# Side-chain substitutions in a minibinder against Lactobacillus RelE

The starting design was a 70-residue minibinder, modelled with its second and third helices and their connecting loop against the addiction module toxin RelE from Lactobacillus.

Target sequence: MEHKIKFMYTKVFMNHWFECDLNLDDRKELEDGIIRFIQEAPVNNHGHDFPGAIMQDTGGAVKYRFTPSKSNKGKSGSYRTIYFTFDDQAKLFLFFDIYPKSKKESLTNQQKKMLKKFSKDIKLFVKRGND

Starting design: SPEKLIKKKERLLKQLPPEERKEFLKFFNKFWNMLSDNITDEELEAFLRKQIRILKGWVAKSKRERRKKQ

In the binder's helix 2, Phe24, Phe27 and Phe31 lay along the target helix bearing Phe118, Ile122 and Phe125. The end of helix 2 and the loop formed backbone hydrogen bonds with target Tyr9 and Lys11. Helix 3 crossed the target's strands at Lys6, Met8 and Phe86 before reaching target Phe125, and salt bridges bordered the interface. All structures and binding effects were computational predictions, not experimental measurements.

## 1. Q51E

Q51E was expected to weaken binding. In helix 3, Gln51 had rested against target Phe125, whereas the glutamate variant could not be placed reliably on the target. The two side chains are similar in shape, so the likely cost was a negative charge beside a nonpolar ring.

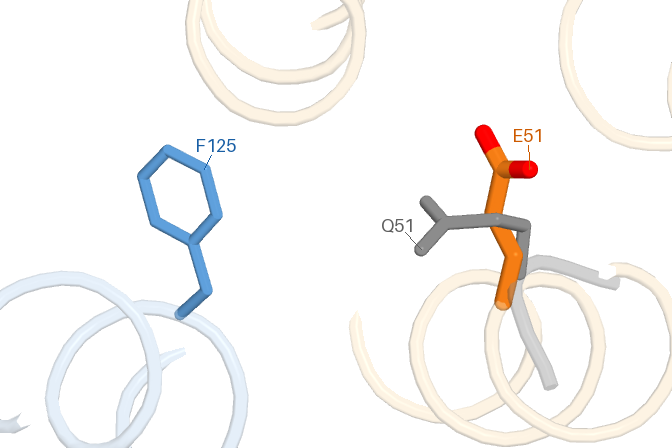
Q51E beside target Phe125, with the old side chain in gray, the new one in orange and the target residue in blue. In every panel, a dashed line is a polar contact in that particular model; the description keeps to bonds found in a majority of the models.

## 2. E23I

Relative to the parent sequence, E23I gave an equivalent predicted binder. The salt bridge from Glu23 in helix 2 to target Arg128 gave way to packing against the same arginine, and binder Arg53 lost its hydrogen bond to target Gln89. The ion pair thus appeared replaceable, but the substitution was not kept.

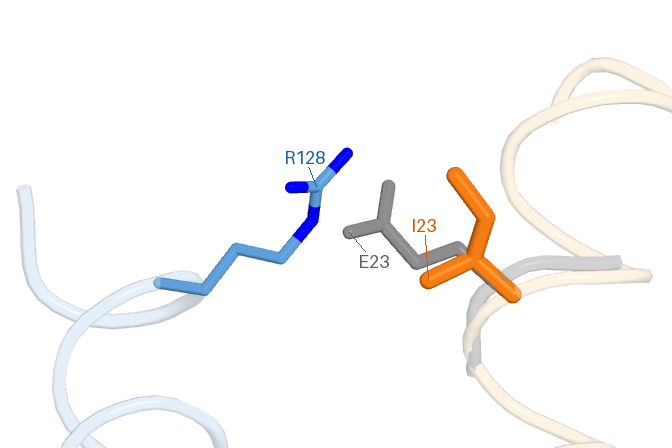
E23I with target Arg128.

## 3. F27Q

The F27Q variant was predicted to bind more weakly than the parent sequence. Phe27 in helix 2 had covered target Asp121 and Phe125, and with glutamine no dependable binding arrangement emerged. A polar amide was probably a poor replacement for the broad face of the ring.

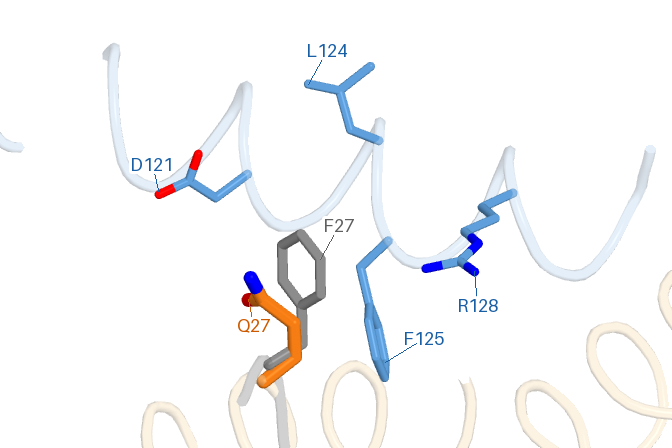
F27Q with target Asp121, Leu124, Phe125 and Arg128.

## 4. F31A

F31A was expected to reduce affinity. From helix 2, Phe31 had contacted target Phe118, Asp121, Ile122 and Phe125. The variant's position on the target was uncertain, but a methyl group would presumably leave this largely hydrophobic site underfilled.

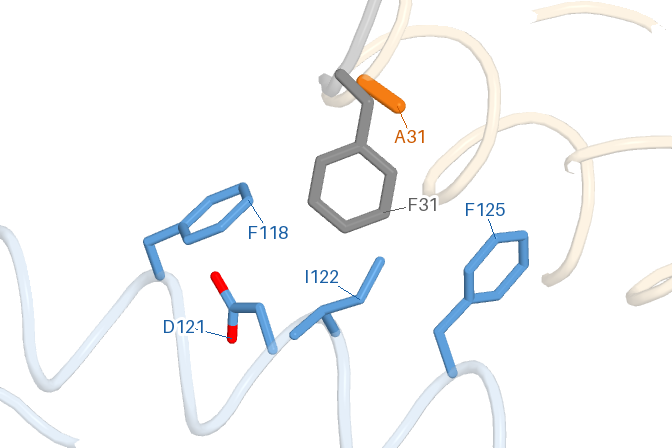
F31A laid onto the earlier design's pose, with target Phe118, Asp121, Ile122 and Phe125.

## 5. N33Y

Compared with the parent sequence, N33Y made a poorer predicted binder. Asn33, near the end of helix 2, had hydrogen-bonded to target Lys11 through its backbone, and the variant yielded no well-defined complex. Tyrosine offers the same backbone groups, so that contact did not explain the loss.

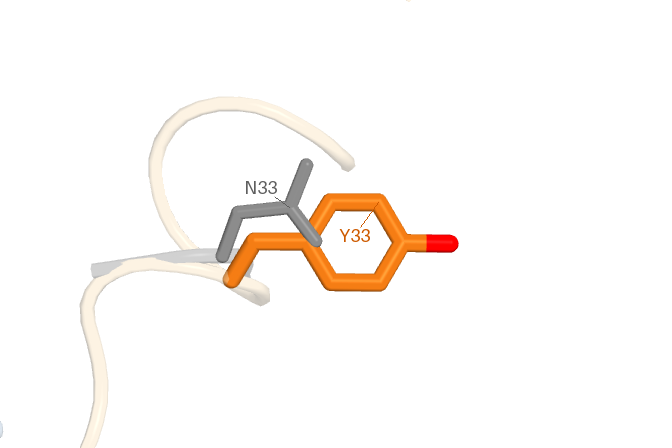
N33Y, with no target residue close enough to be drawn.

## 6. S36D

The S36D variant was computed to bind more strongly and became the parent sequence. Like serine, Asp36 in the loop formed a main-chain hydrogen bond with target Tyr9, but it also reached target Met14. The added contact may have helped, as may a negative charge near target Lys11, although Asp36 formed no salt bridge.

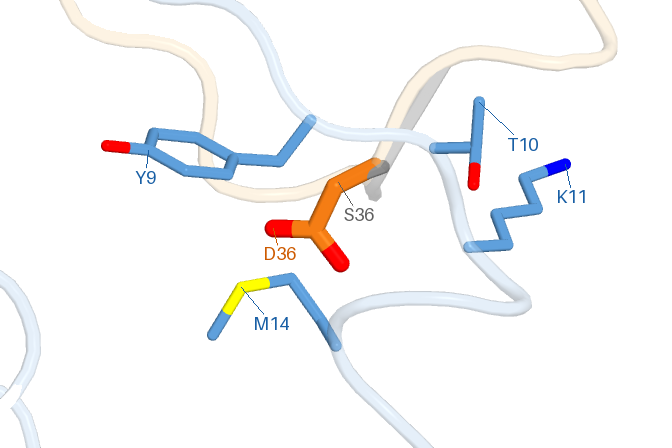
S36D with target Tyr9, Thr10, Lys11 and Met14.

## 7. F47Y

F47Y was expected to weaken binding. Both rings at this helix 3 position leaned on target Met8, so the contacts offered no clear cause. The added hydroxyl may have been partly buried without a hydrogen-bonding partner.

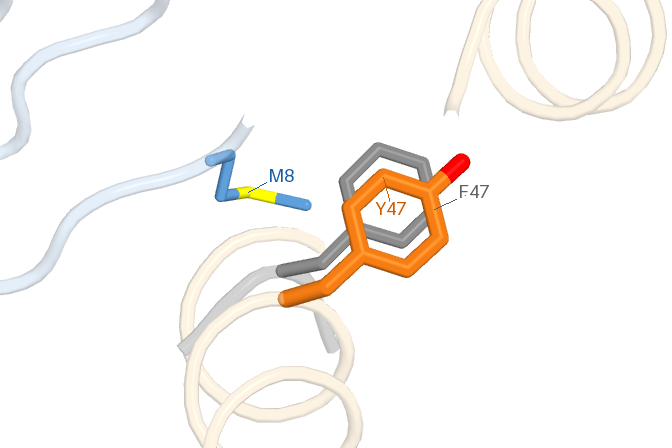
F47Y with target Met8.

## 8. M34Y

Relative to the parent sequence, M34Y produced a binder of similar predicted strength and was not retained. At the end of helix 2, tyrosine preserved methionine's backbone hydrogen bond with target Lys11 and its contacts with target Phe96 and Phe118, though not Thr10. Elsewhere, binder Glu43 met target Tyr9 while binder Phe27 lost contact with target Asp121, changes that may have cancelled out.

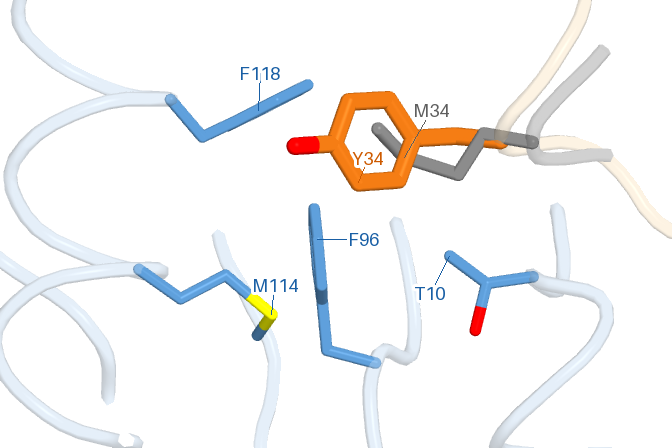
M34Y with target Thr10, Phe96, Met114 and Phe118.

## 9. K61L

The K61L variant was modelled as binding more weakly than the parent sequence. By this stage, Lys61 in helix 3 only grazed target Arg128 and Gly129, yet leucine left the binding mode unresolved. Such marginal contacts explained little, although a charged side chain may suit this edge of the interface better than a hydrophobic one.

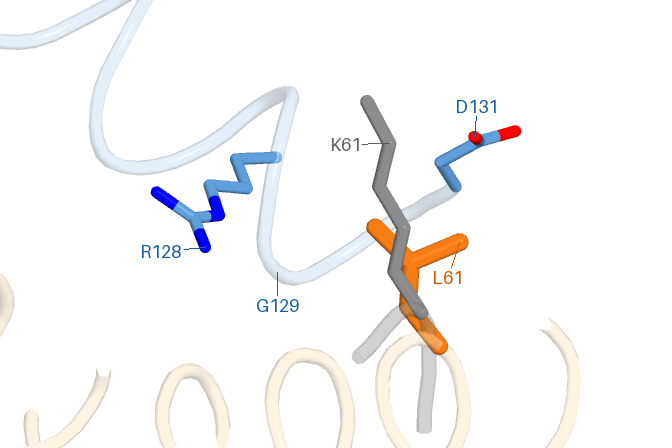
K61L with target Arg128, Gly129 and Asp131.

## 10. F31H

F31H was expected to weaken binding greatly. Phe31 had nestled among target Phe118, Ile122 and Phe125, and the histidine variant could not be positioned with confidence. Together with F31A, this suggested a need for both bulk and hydrophobicity, which a smaller, polar ring could not meet.

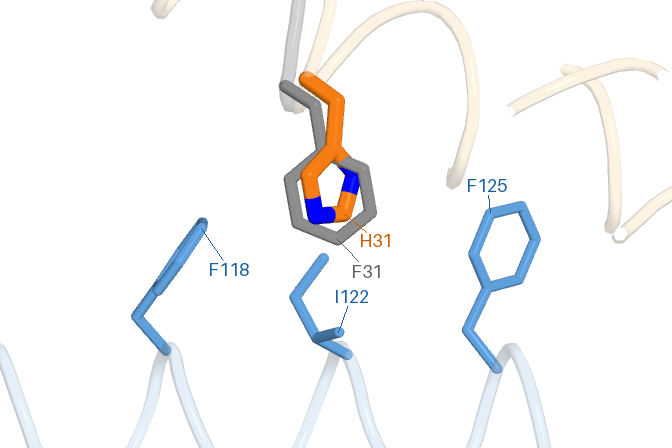
F31H laid onto the earlier design's pose, with target Phe118, Ile122 and Phe125.

## 11. K50F

Against the parent sequence, K50F made a far better predicted binder, and it was carried forward with S36D. Lys50 in helix 3, paired with target Asp88 in the starting design, now merely brushed target Phe86 and Leu92. Phenylalanine settled against both, as well as target Asp87 and Val126, probably filling a mostly nonpolar patch that lysine had used poorly.

Changes in helix 2 may also have contributed. Binder Phe27 gained contacts with target Phe118 and Ile122, and binder Phe28 reached target Phe125. Binder Lys30 lost its salt bridge to target Asp121 but also escaped the like charge of target Lys117.

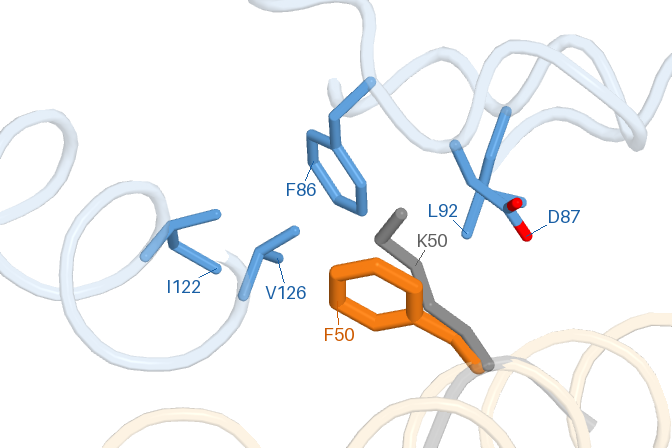
K50F with target Phe86, Asp87, Leu92, Ile122 and Val126.

## 12. F27I

The F27I variant was predicted to bind less tightly than the new parent sequence. Whereas Phe27 spanned target Phe118, Asp121, Ile122 and Phe125, isoleucine reached only Phe125. Since polar and aliphatic replacements both fell short, the ring's size and flat shape seemed to matter.

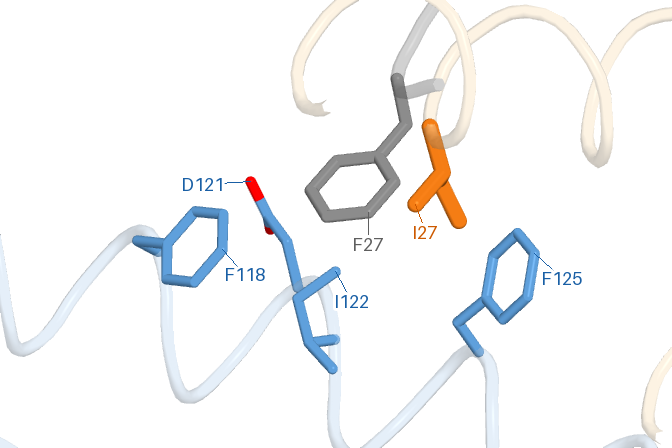
F27I with target Phe118, Asp121, Ile122 and Phe125.

## 13. G57S

G57S was expected to leave binding essentially unchanged and was not adopted. Gly57 in helix 3 had scarcely reached target Gly129, while serine made fuller contact with it. There was apparently room for a small side chain, but little to gain.

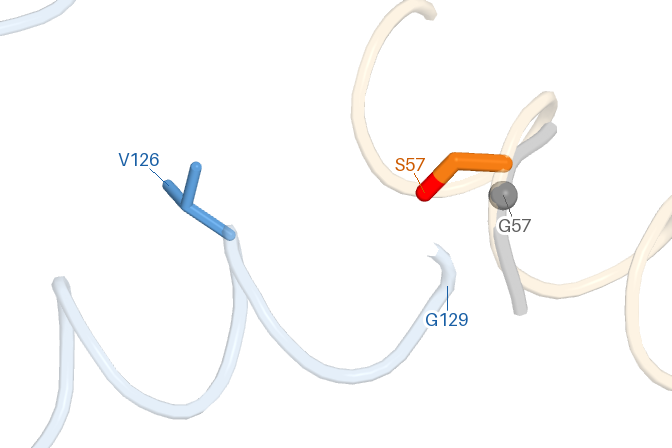
G57S with target Val126 and Gly129.

## 14. E42D

Relative to the parent sequence, E42D gave a comparable predicted binder, so glutamate remained. Glu42 in helix 3 had formed a salt bridge with target Lys6, which the shorter aspartate only skimmed. That ion pair probably contributed little, as is common where water competes for the charges.

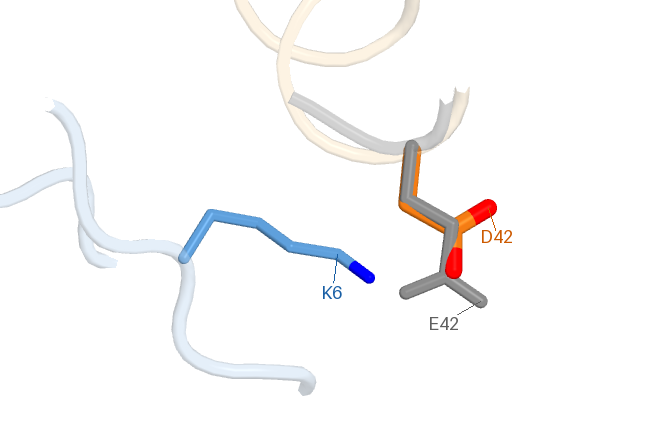
E42D with target Lys6.

## 15. I54M

The I54M variant was computed to bind more weakly than the parent sequence. Both side chains bore on target Phe125 and Val126 from helix 3. However, binder Phe27 lost contact with target Phe118, while binder Arg64 gained a hydrogen bond to the backbone of target Asp131. Branched isoleucine may have supported the hydrophobic cluster better than flexible methionine.

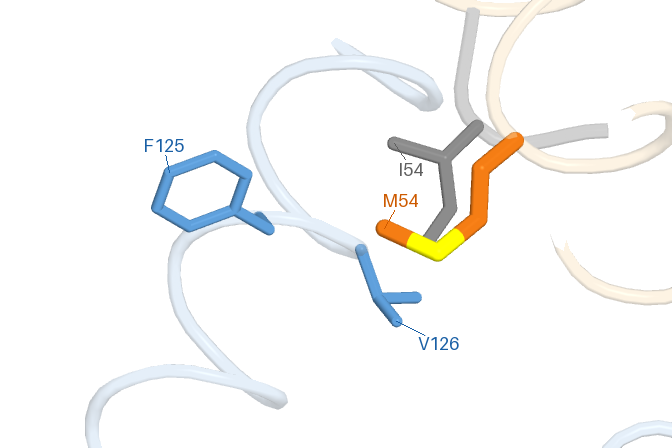
I54M with target Phe125 and Val126.

## 16. K61R

K61R was expected to make little difference to binding and was not kept. Like lysine, arginine lay against target Arg128, although it brought the positive charges close together. Read alongside K61L, this suggested that a long, charged side chain suited the position, whichever basic group it carried.

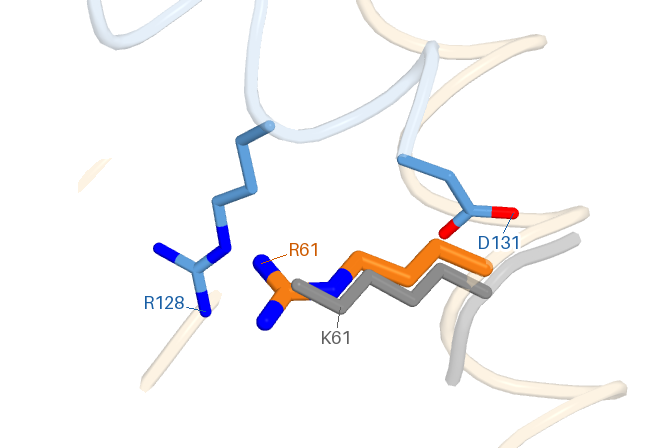
K61R with target Arg128 and Asp131.

## 17. A46Q

Compared with the parent sequence, A46Q made a poorer predicted binder. Alanine and glutamine both contacted target Lys6, leaving the cause unclear. The larger, polar side chain may have been crowded where helix 3 crossed the target's strands.

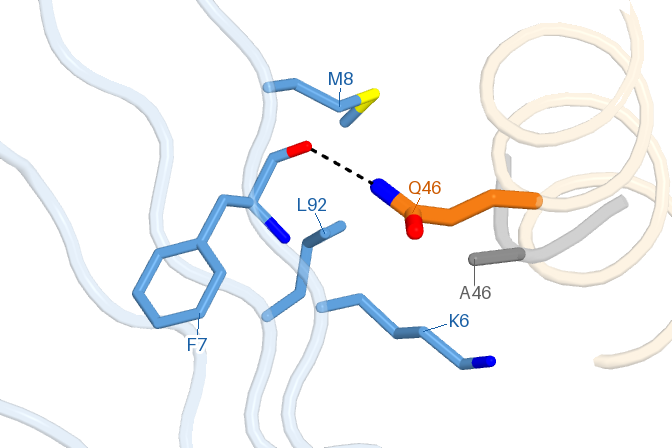
A46Q with target Lys6, Phe7, Met8 and Leu92.

## The final design and the target's preferences

The best design combined S36D and K50F. Its interface was modelled with confidence, and it was predicted to bind far better than the starting design.

Final design: SPEKLIKKKERLLKQLPPEERKEFLKFFNKFWNMLDDNITDEELEAFLRFQIRILKGWVAKSKRERRKKQ

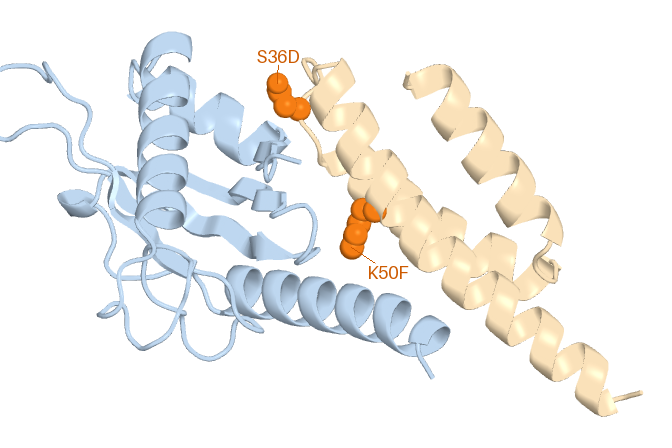
The whole final complex, with the target in pale blue, the binder in pale orange and the S36D and K50F side chains as orange spheres.

The predictions favored a broad hydrophobic face covering target Phe118, Ile122, Phe125 and Val126 and the neighbouring strands. On the binder, this meant phenylalanine at positions 27, 31, 47 and 50, isoleucine at 54 and a small residue at 46. In the final complex, binder Phe31 contacted target Met8, Phe86, Leu94 and Phe118, linking the strands and helix. Binder Phe24, Phe28 and Trp58 also met target Phe125 but were never varied.

At the margins, the predictions favored aspartate at binder position 36, where the loop's backbone paired with the target, and lysine or arginine over leucine at 61. Positions 23, 34, 42 and 57 tolerated the substitutions tried without benefiting. The predictions argued against shrinking the central rings or making them more polar, and against tyrosine at 33, glutamine at 46, glutamate at 51 and methionine at 54.